# Nanobody design against a clostridial single-stranded DNA-binding protein

The target was single-stranded DNA-binding protein from Clostridia.

Target sequence: MFVNKVVILGRLTKDPELRVTQNNVPVTSFTVAVNRRFDKDNADFISCIAWRKTAEFVAKYFNKGDMISLAGSLQTGKYEKDGQVHYTTDVNVEEVYFTGSKTETTEIEKHNDIDADMSGFMPMPNDDDLPF

Starting nanobody, numbered sequentially along its chain: QVQLQESGGGLVQAGGSLRLSCAASRSISTFMAINWYRQPPGMQRELVATIFWGGRTKYADSVKGRFTISRDRARNTVYLQMNSLKPEDTGVYYCNAERLPYSSVDVDNYWGQGTQVTVSS

Structure prediction before any mutation:
Amino acid sequence: MFVNKVVILGRLTKDPELRVTQNNVPVTSFTVAVNRRFDKDNADFISCIAWRKTAEFVAKYFNKGDMISLAGSLQTGKYEKDGQVHYTTDVNVEEVYFTGSKTETTEIEKHNDIDADMSGFMPMPNDDDLPF
Amino acid sequence: QVQLQESGGGLVQAGGSLRLSCAASRSISTFMAINWYRQPPGMQRELVATIFWGGRTKYADSVKGRFTISRDRARNTVYLQMNSLKPEDTGVYYCNAERLPYSSVDVDNYWGQGTQVTVSS
Repeated sequence: MFVNKVVILGRLTKDPELRVTQNNVPVTSFTVAVNRRFDKDNADFISCIAWRKTAEFVAKYFNKGDMISLAGSLQTGKYEKDGQVHYTTDVNVEEVYFTGSKTETTEIEKHNDIDADMSGFMPMPNDDDLPF
Repeated sequence: QVQLQESGGGLVQAGGSLRLSCAASRSISTFMAINWYRQPPGMQRELVATIFWGGRTKYADSVKGRFTISRDRARNTVYLQMNSLKPEDTGVYYCNAERLPYSSVDVDNYWGQGTQVTVSS
């Protein structure tokens, strides 16, 4: 039995670009900025990679500054540069969520507050209180 | 289960303006993109304008600077403002919505019935 699952909600830091590998597999790499709960001046920058239909979907519908809600798994790797080994961690994107139903309620609030929309997806104060 | 209803088409002289409307039966904030297509007489349907869920817009080269796509979330309606109309803008204009089912990246497409735009010289 094993579990490797990541769920994040944040903003893209740049326009995703769709690439094609030598084997004609679509791929998109992008970074999601995720604000920290108690430190508004700092964000975590989460490296994400999407493949095939997911890559095409992200590249078509999302741009710099857009909120994205996704689930995936952590993938570790390494590479050598100048004789040094560098370790990487990426989220392999498995699902992208767009549940619009919360946006219907937040349209009334007149904010450019995707945070308010995303509060409906990931309630900040009470996620840590579930289940014992 | 998404219904789209276009309106605002008609006959207009060259140089004139029209505004097309597309009313949706679901909140337009739930769509990944909303498009206007047109089908000129005897030709294939072609993409005219897109508005994405985040507000970014794209236009066909033939209409850039003359057409503007916009939305009104409160009225649940998308508009195509068409200025400086030309006879070659004549055709049936279709509203198309792209909606994501819950757990897939396979986007569903919904079409309106179309509205005729005729630009006389």

All structures and binding effects described here came from computation rather than measurement.

## Step 1: R56Q, E98W

With R56Q and E98W, predicted engagement with the target faded sharply. In CDR2, R56 had hydrogen-bonded to target N63, while E98 in CDR3 had paired with target K60 and hydrogen-bonded to Y61. Both charged groups were gone, and no reliable pose emerged.

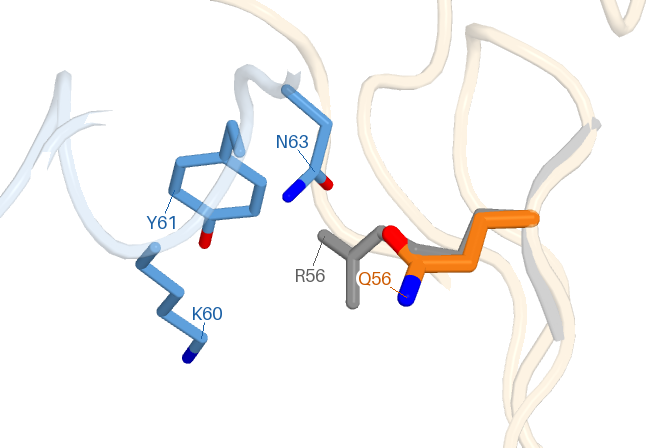
R56Q overlaid on the earlier pose near target K60, Y61 and N63, with the old side chain gray, the new one orange and target residues blue. Dashes in these pictures mark polar contacts in a single prediction; the text goes by what most predictions agree on, which may be fewer bonds.

## Step 2: F52I, R56L, L100F, V105F

Swapping in these four mutations left a much weaker predicted binder. F52 had rested against target Y61, and L100 and V105 against target F57. Leucine could not reproduce R56's hydrogen bond, and the new rings may have crowded the interface, but the complex was too uncertain to tell.

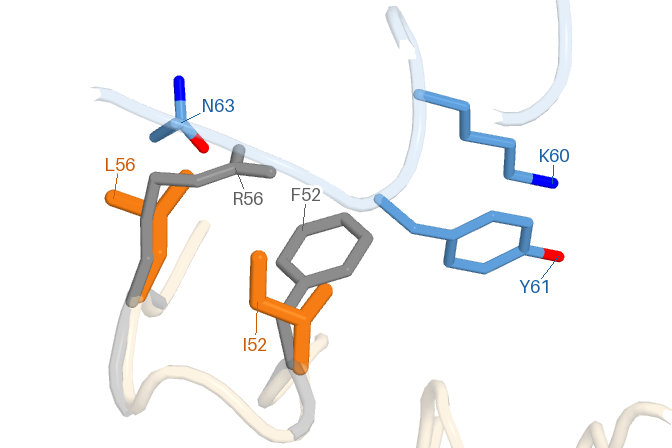
R56L and F52I overlaid on the earlier pose near target K60, Y61 and N63.

## Step 3: M32W, V105Y

For predicted binding, M32W with V105Y was very harmful. M32 in CDR1 had nestled among target F57, Y61, F62 and F98, and V105 against target K53, T54 and F57. Bulky rings may have overfilled these sites, though no dependable pose showed this.

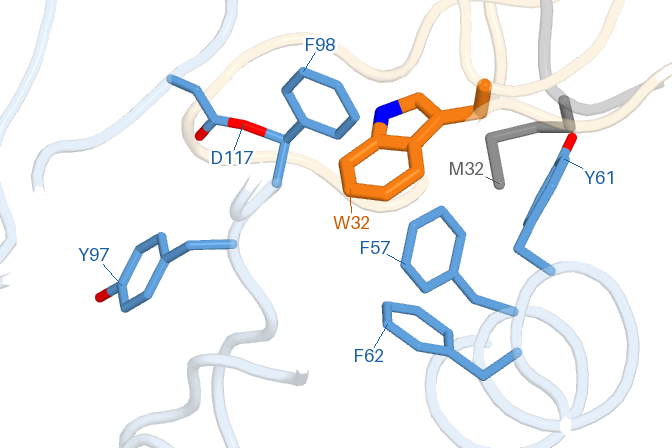
M32W with target F57, Y61, F62 and F98.

## Step 4: M32P, V107T

The M32P, V107T variant performed far worse in the model than the working design. Both original residues had contacted target F57 and Y61. Proline restricts the backbone and threonine adds polarity, so either might have disturbed this hydrophobic contact. The binder's placement was unresolved.

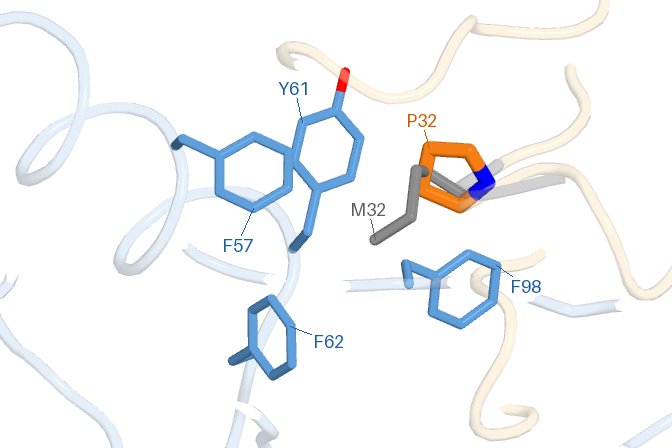
M32P overlaid on the earlier pose near target F57, Y61, F62 and F98.

## Step 5: F31M, E98S

The binder with F31M and E98S was expected to bind far less avidly. F31 had only grazed target F98, whereas serine could not replace E98's salt bridge to target K60, making that the likelier cause. No convincing pose formed, and the starting sequence remained the working design.

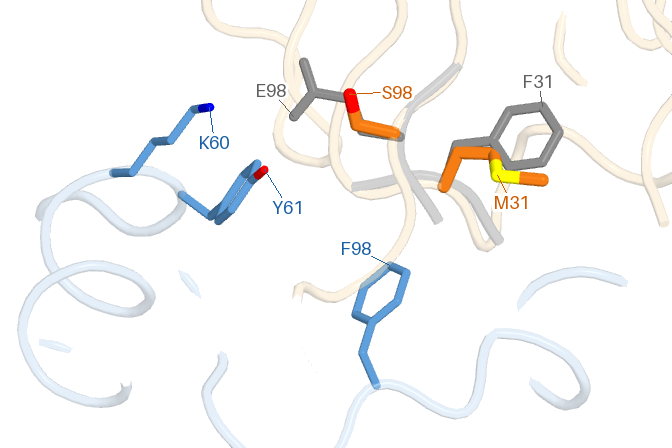
E98S and F31M overlaid on the earlier pose near target K60, Y61 and F98.

## Step 6: M32L, L100Q

With M32L and L100Q, engagement likely intensified. L32 retained target F57, Y61 and F98 but lost F62. Q100 still lay against target F57, and its amide added hydrogen bonds to the backbone of target V96 and F98, a plausible source of the gain. The pose shifted, bringing W53 against target S101 and E98 against target Y61. Both mutations were carried forward.

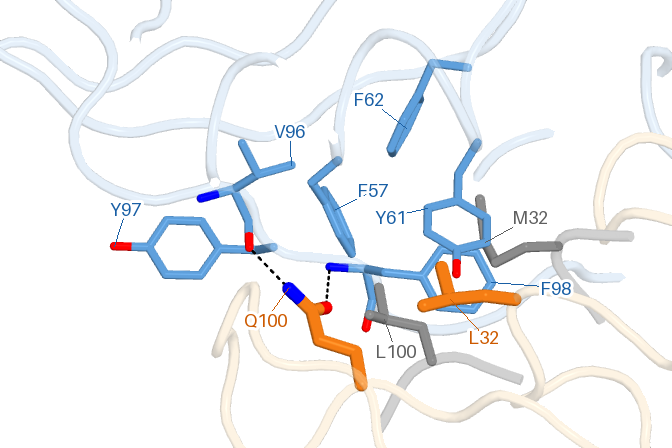
M32L and L100Q with target F57, Y61, F62, V96 and F98.

## Step 7: S29Q, E98N

Introducing S29Q and E98N gave a weaker predicted binder. Position 29 in CDR1 traded a backbone hydrogen bond with target S101 for contact with T106. N98 still touched target Y61 but lost the hydrogen bond to it and the salt bridge to K60, again suggesting that glutamate mattered.

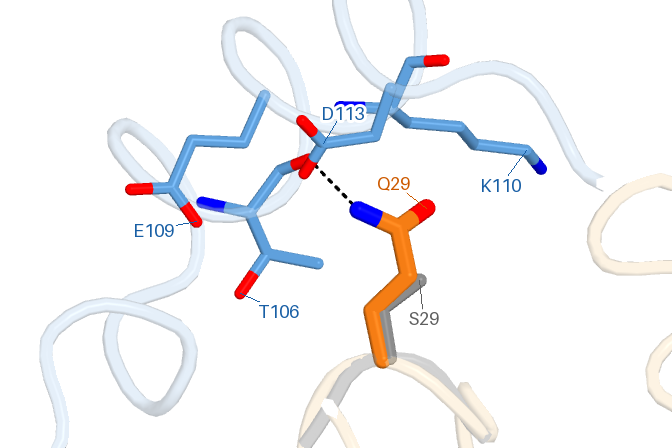
S29Q near target T106 and E109, with the old binder overlaid on the new pose.

## Step 8: L32I, F52E, G54K, S103Y

These four mutations together were very harmful to modelled binding. I32 and Y103 kept their predecessors' partners, and K54 gained hydrogen bonds and a salt bridge to target D66. However, E52 lost contact with target Y61, and W53 lost its hydrogen bond to that residue's backbone. The weakened hold on Y61 may have outweighed the additions.

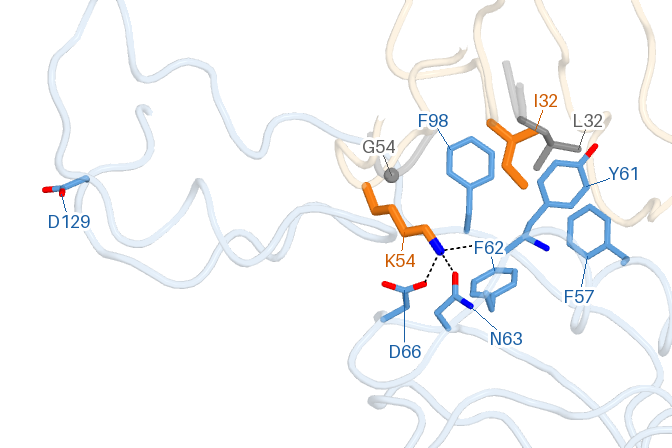
G54K and L32I with target F57, Y61, N63, D66 and F98.

## Step 9: G55S, V107A

The G55S, V107A variant was predicted to perform worse than the working design. Position 55 in CDR2 had no stable target contact either way. V107 had packed against target F57 and Y61, while the shorter alanine merely brushed Y61, so lost hydrophobic contact was the likely cost.

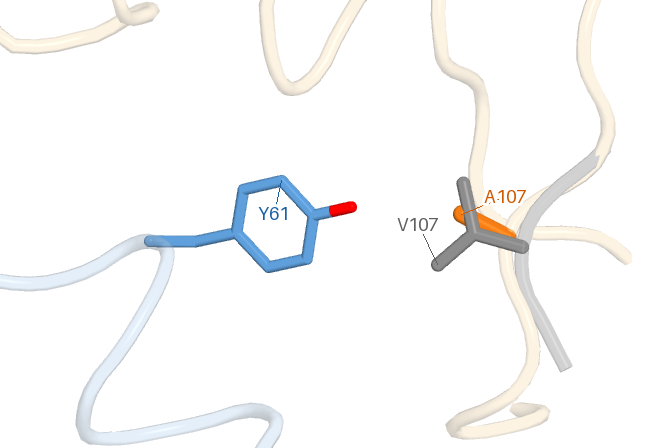
V107A near target Y61, with the old binder overlaid on the new pose.

## Step 10: G54N, S103F

The binder with G54N and S103F was expected to bind more avidly. Where glycine had made no lasting contact, N54 hydrogen-bonded to target N63 and D66. F103 in CDR3 stayed against target Y97, offering a broader surface than serine. Either could have helped, and both entered the working design.

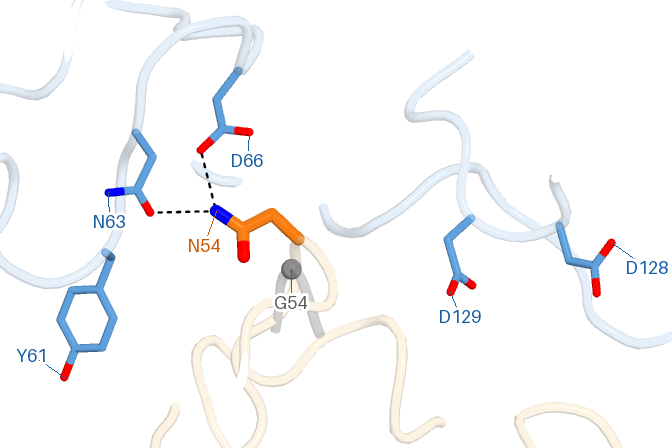
G54N with target Y61, N63 and D66.

## Step 11: T30I, I34T, K58E, Y102G

With these four mutations, predicted engagement strengthened. Position 30 only skimmed target F98 before and after, and the other three made no persistent target contact. The pose moved, but the contacts did not explain the gain. All four were kept.

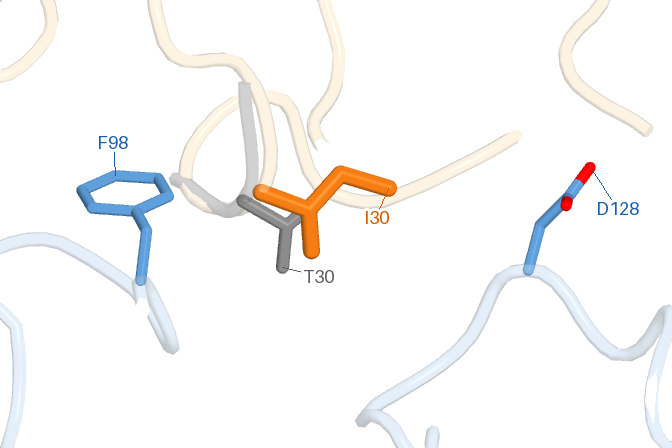
T30I near target F98 and D128, with the old binder overlaid on the new pose.

## Step 12: L32V, W53M

Swapping in L32V and W53M weakened predicted binding. V32 no longer reached target F57. W53 had spanned target F62, D66, F98 and S101 and hydrogen-bonded to the Y61 backbone, whereas methionine kept only F98. Q100 also lost one backbone bond. The smaller side chains apparently covered too little surface.

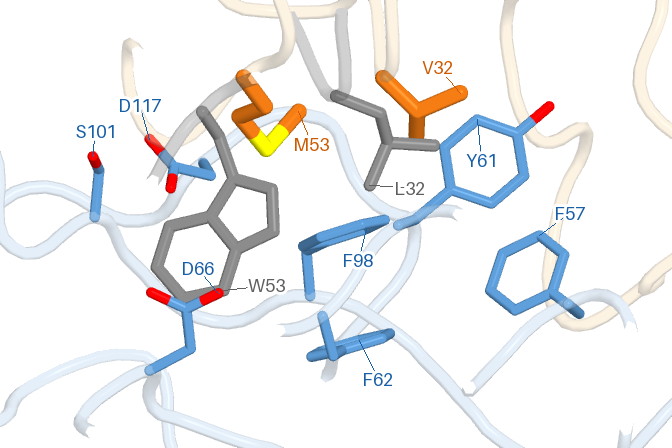
W53M and L32V with target F57, Y61, F62, D66, F98 and S101.

## Step 13: N54R, V105N

N54R with V105N was very damaging to predicted binding. R54 formed a salt bridge with target D66 but lost the N63 hydrogen bond and approached the like-charged target R11. N105 gained hydrogen bonds to target T54 and the E94 and V96 backbone, but gave up packing against K53 and F57. Repulsion and lost hydrophobic contact may both have contributed.

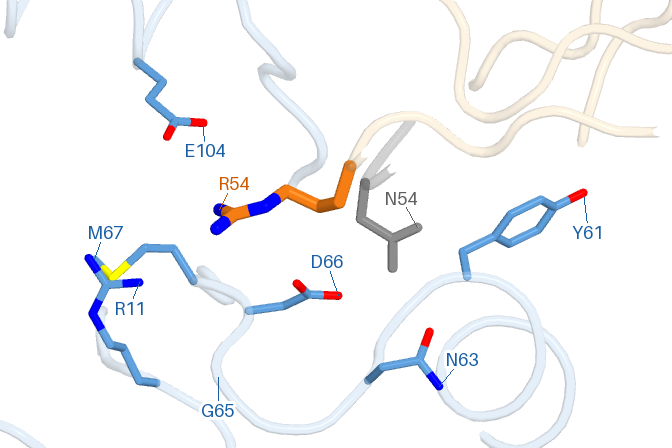
N54R with target R11, N63 and D66.

## Step 14: R56K, Y110R

The R56K, Y110R variant performed on par with the working design in the model and was not kept. Lysine lost R56's hydrogen bonds to target N63 and the K60 backbone, while position 110 in CDR3 remained without a steady partner. Those bonds therefore seemed dispensable here.

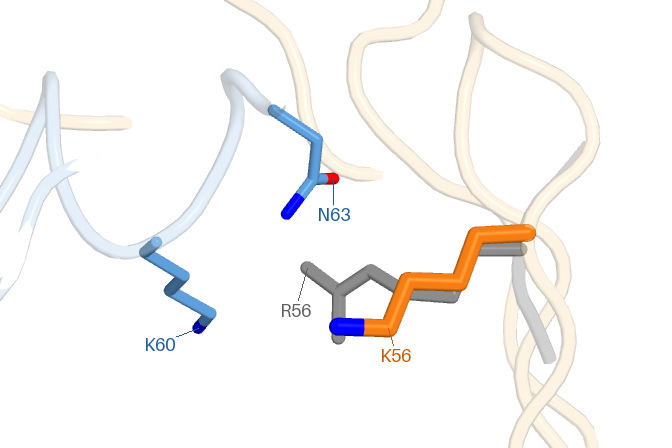
R56K with target K60 and N63.

## Step 15: L32Y, E98P, D106Y, Y110M

This variant was expected to bind far less avidly. It removed the salt bridges from E98 to target K60 and from D106 to target K53, and enlarged position 32 amid the target's aromatics. Y110 had no regular contact to lose. Without a trustworthy pose, the causes could not be separated.

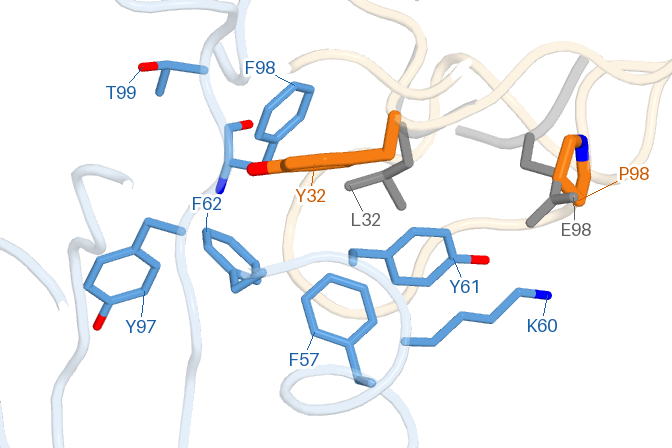
L32Y and E98P overlaid on the earlier pose near target F57, K60, Y61 and F98.

## Step 16: S29A, Y110R

With S29A and Y110R, engagement likely remained steady. Alanine lost the hydrogen bond S29 had by then formed with target E104, and R110 again found no partner. That bond appeared to matter little, and the working design was unchanged.

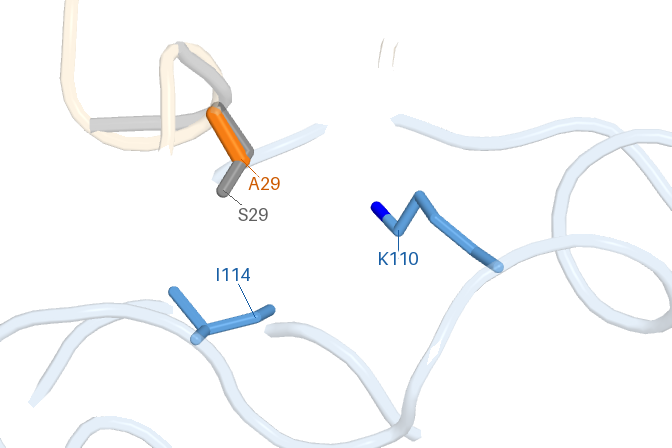
S29A near target K110 and I114, with the old binder overlaid on the new pose.

## Step 17: L32Y, F103I

Introducing L32Y and F103I left a much weaker predicted binder. Y32 added target F62 to leucine's partners, and I103 touched target E95 as well as Y97. Yet the pose shifted and Q100 lost its bond to the target F98 backbone, suggesting that the extra contacts came with a poorer fit.

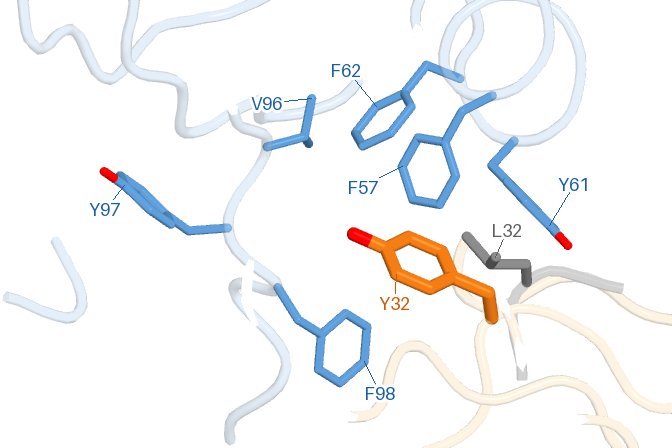
L32Y with target F57, Y61, F62 and F98.

## Step 18: L32W, N54H

For computed binding, L32W with N54H was very harmful. W32 additionally reached target F62 and V96, while H54 bonded to target D66 but not N63. As the binder moved, F52 and R56 lost target K60, and Q100 came away from target F57. The large indole may have displaced its neighbours.

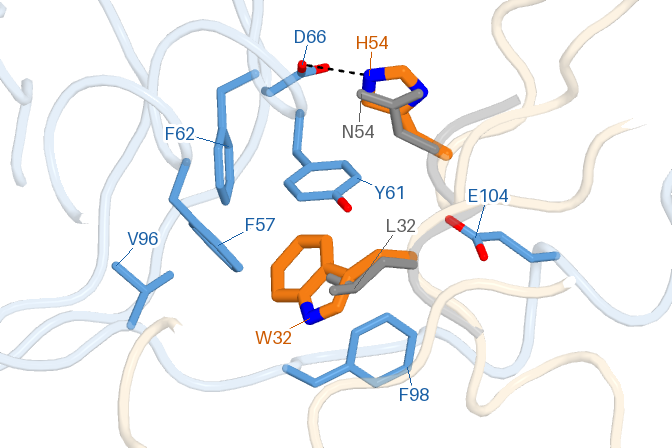
L32W and N54H near target F57, Y61, F62, D66 and F98, with the old binder overlaid on the new pose.

## The final design and what the target favored

The best design came from step 11 and carried T30I, M32L, I34T, G54N, K58E, L100Q, Y102G and S103F. It was predicted to bind far better than the start, with a confidently modelled interface.

Final sequence: QVQLQESGGGLVQAGGSLRLSCAASRSISIFLATNWYRQPPGMQRELVATIFWNGRTEYADSVKGRFTISRDRARNTVYLQMNSLKPEDTGVYYCNAERQPGFSVDVDNYWGQGTQVTVSS

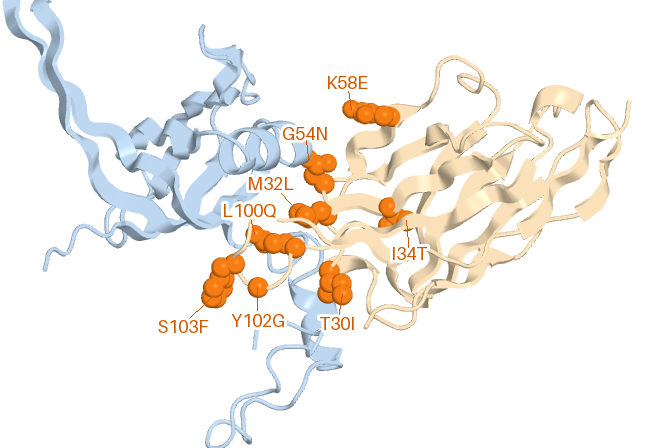
The final complex, with the target pale blue, the binder pale orange and side chains differing from the start as orange spheres.

The predictions favored close hydrophobic coverage of target F57, Y61, F62 and F98. On the binder, this meant leucine at 32, aromatics at 52 and 53, and valines at 105 and 107, with F103 against target Y97.

Around that core, they favored acids at 98 and 106 facing target K60 and K53, glutamine at 100 bonding to the target backbone, and asparagine at 54 bridging target N63 and D66. Binder R26 and framework R73 also paired with target D128 and E104, though neither was varied. Positions 29, 56 and 110 tolerated some change.

The predictions argued against large rings at 32, positive charge at 54, replacing E98, and shrinking or adding polarity to the hydrophobic contacts. Because mutations always came in groups, these preferences remained inferences about each position.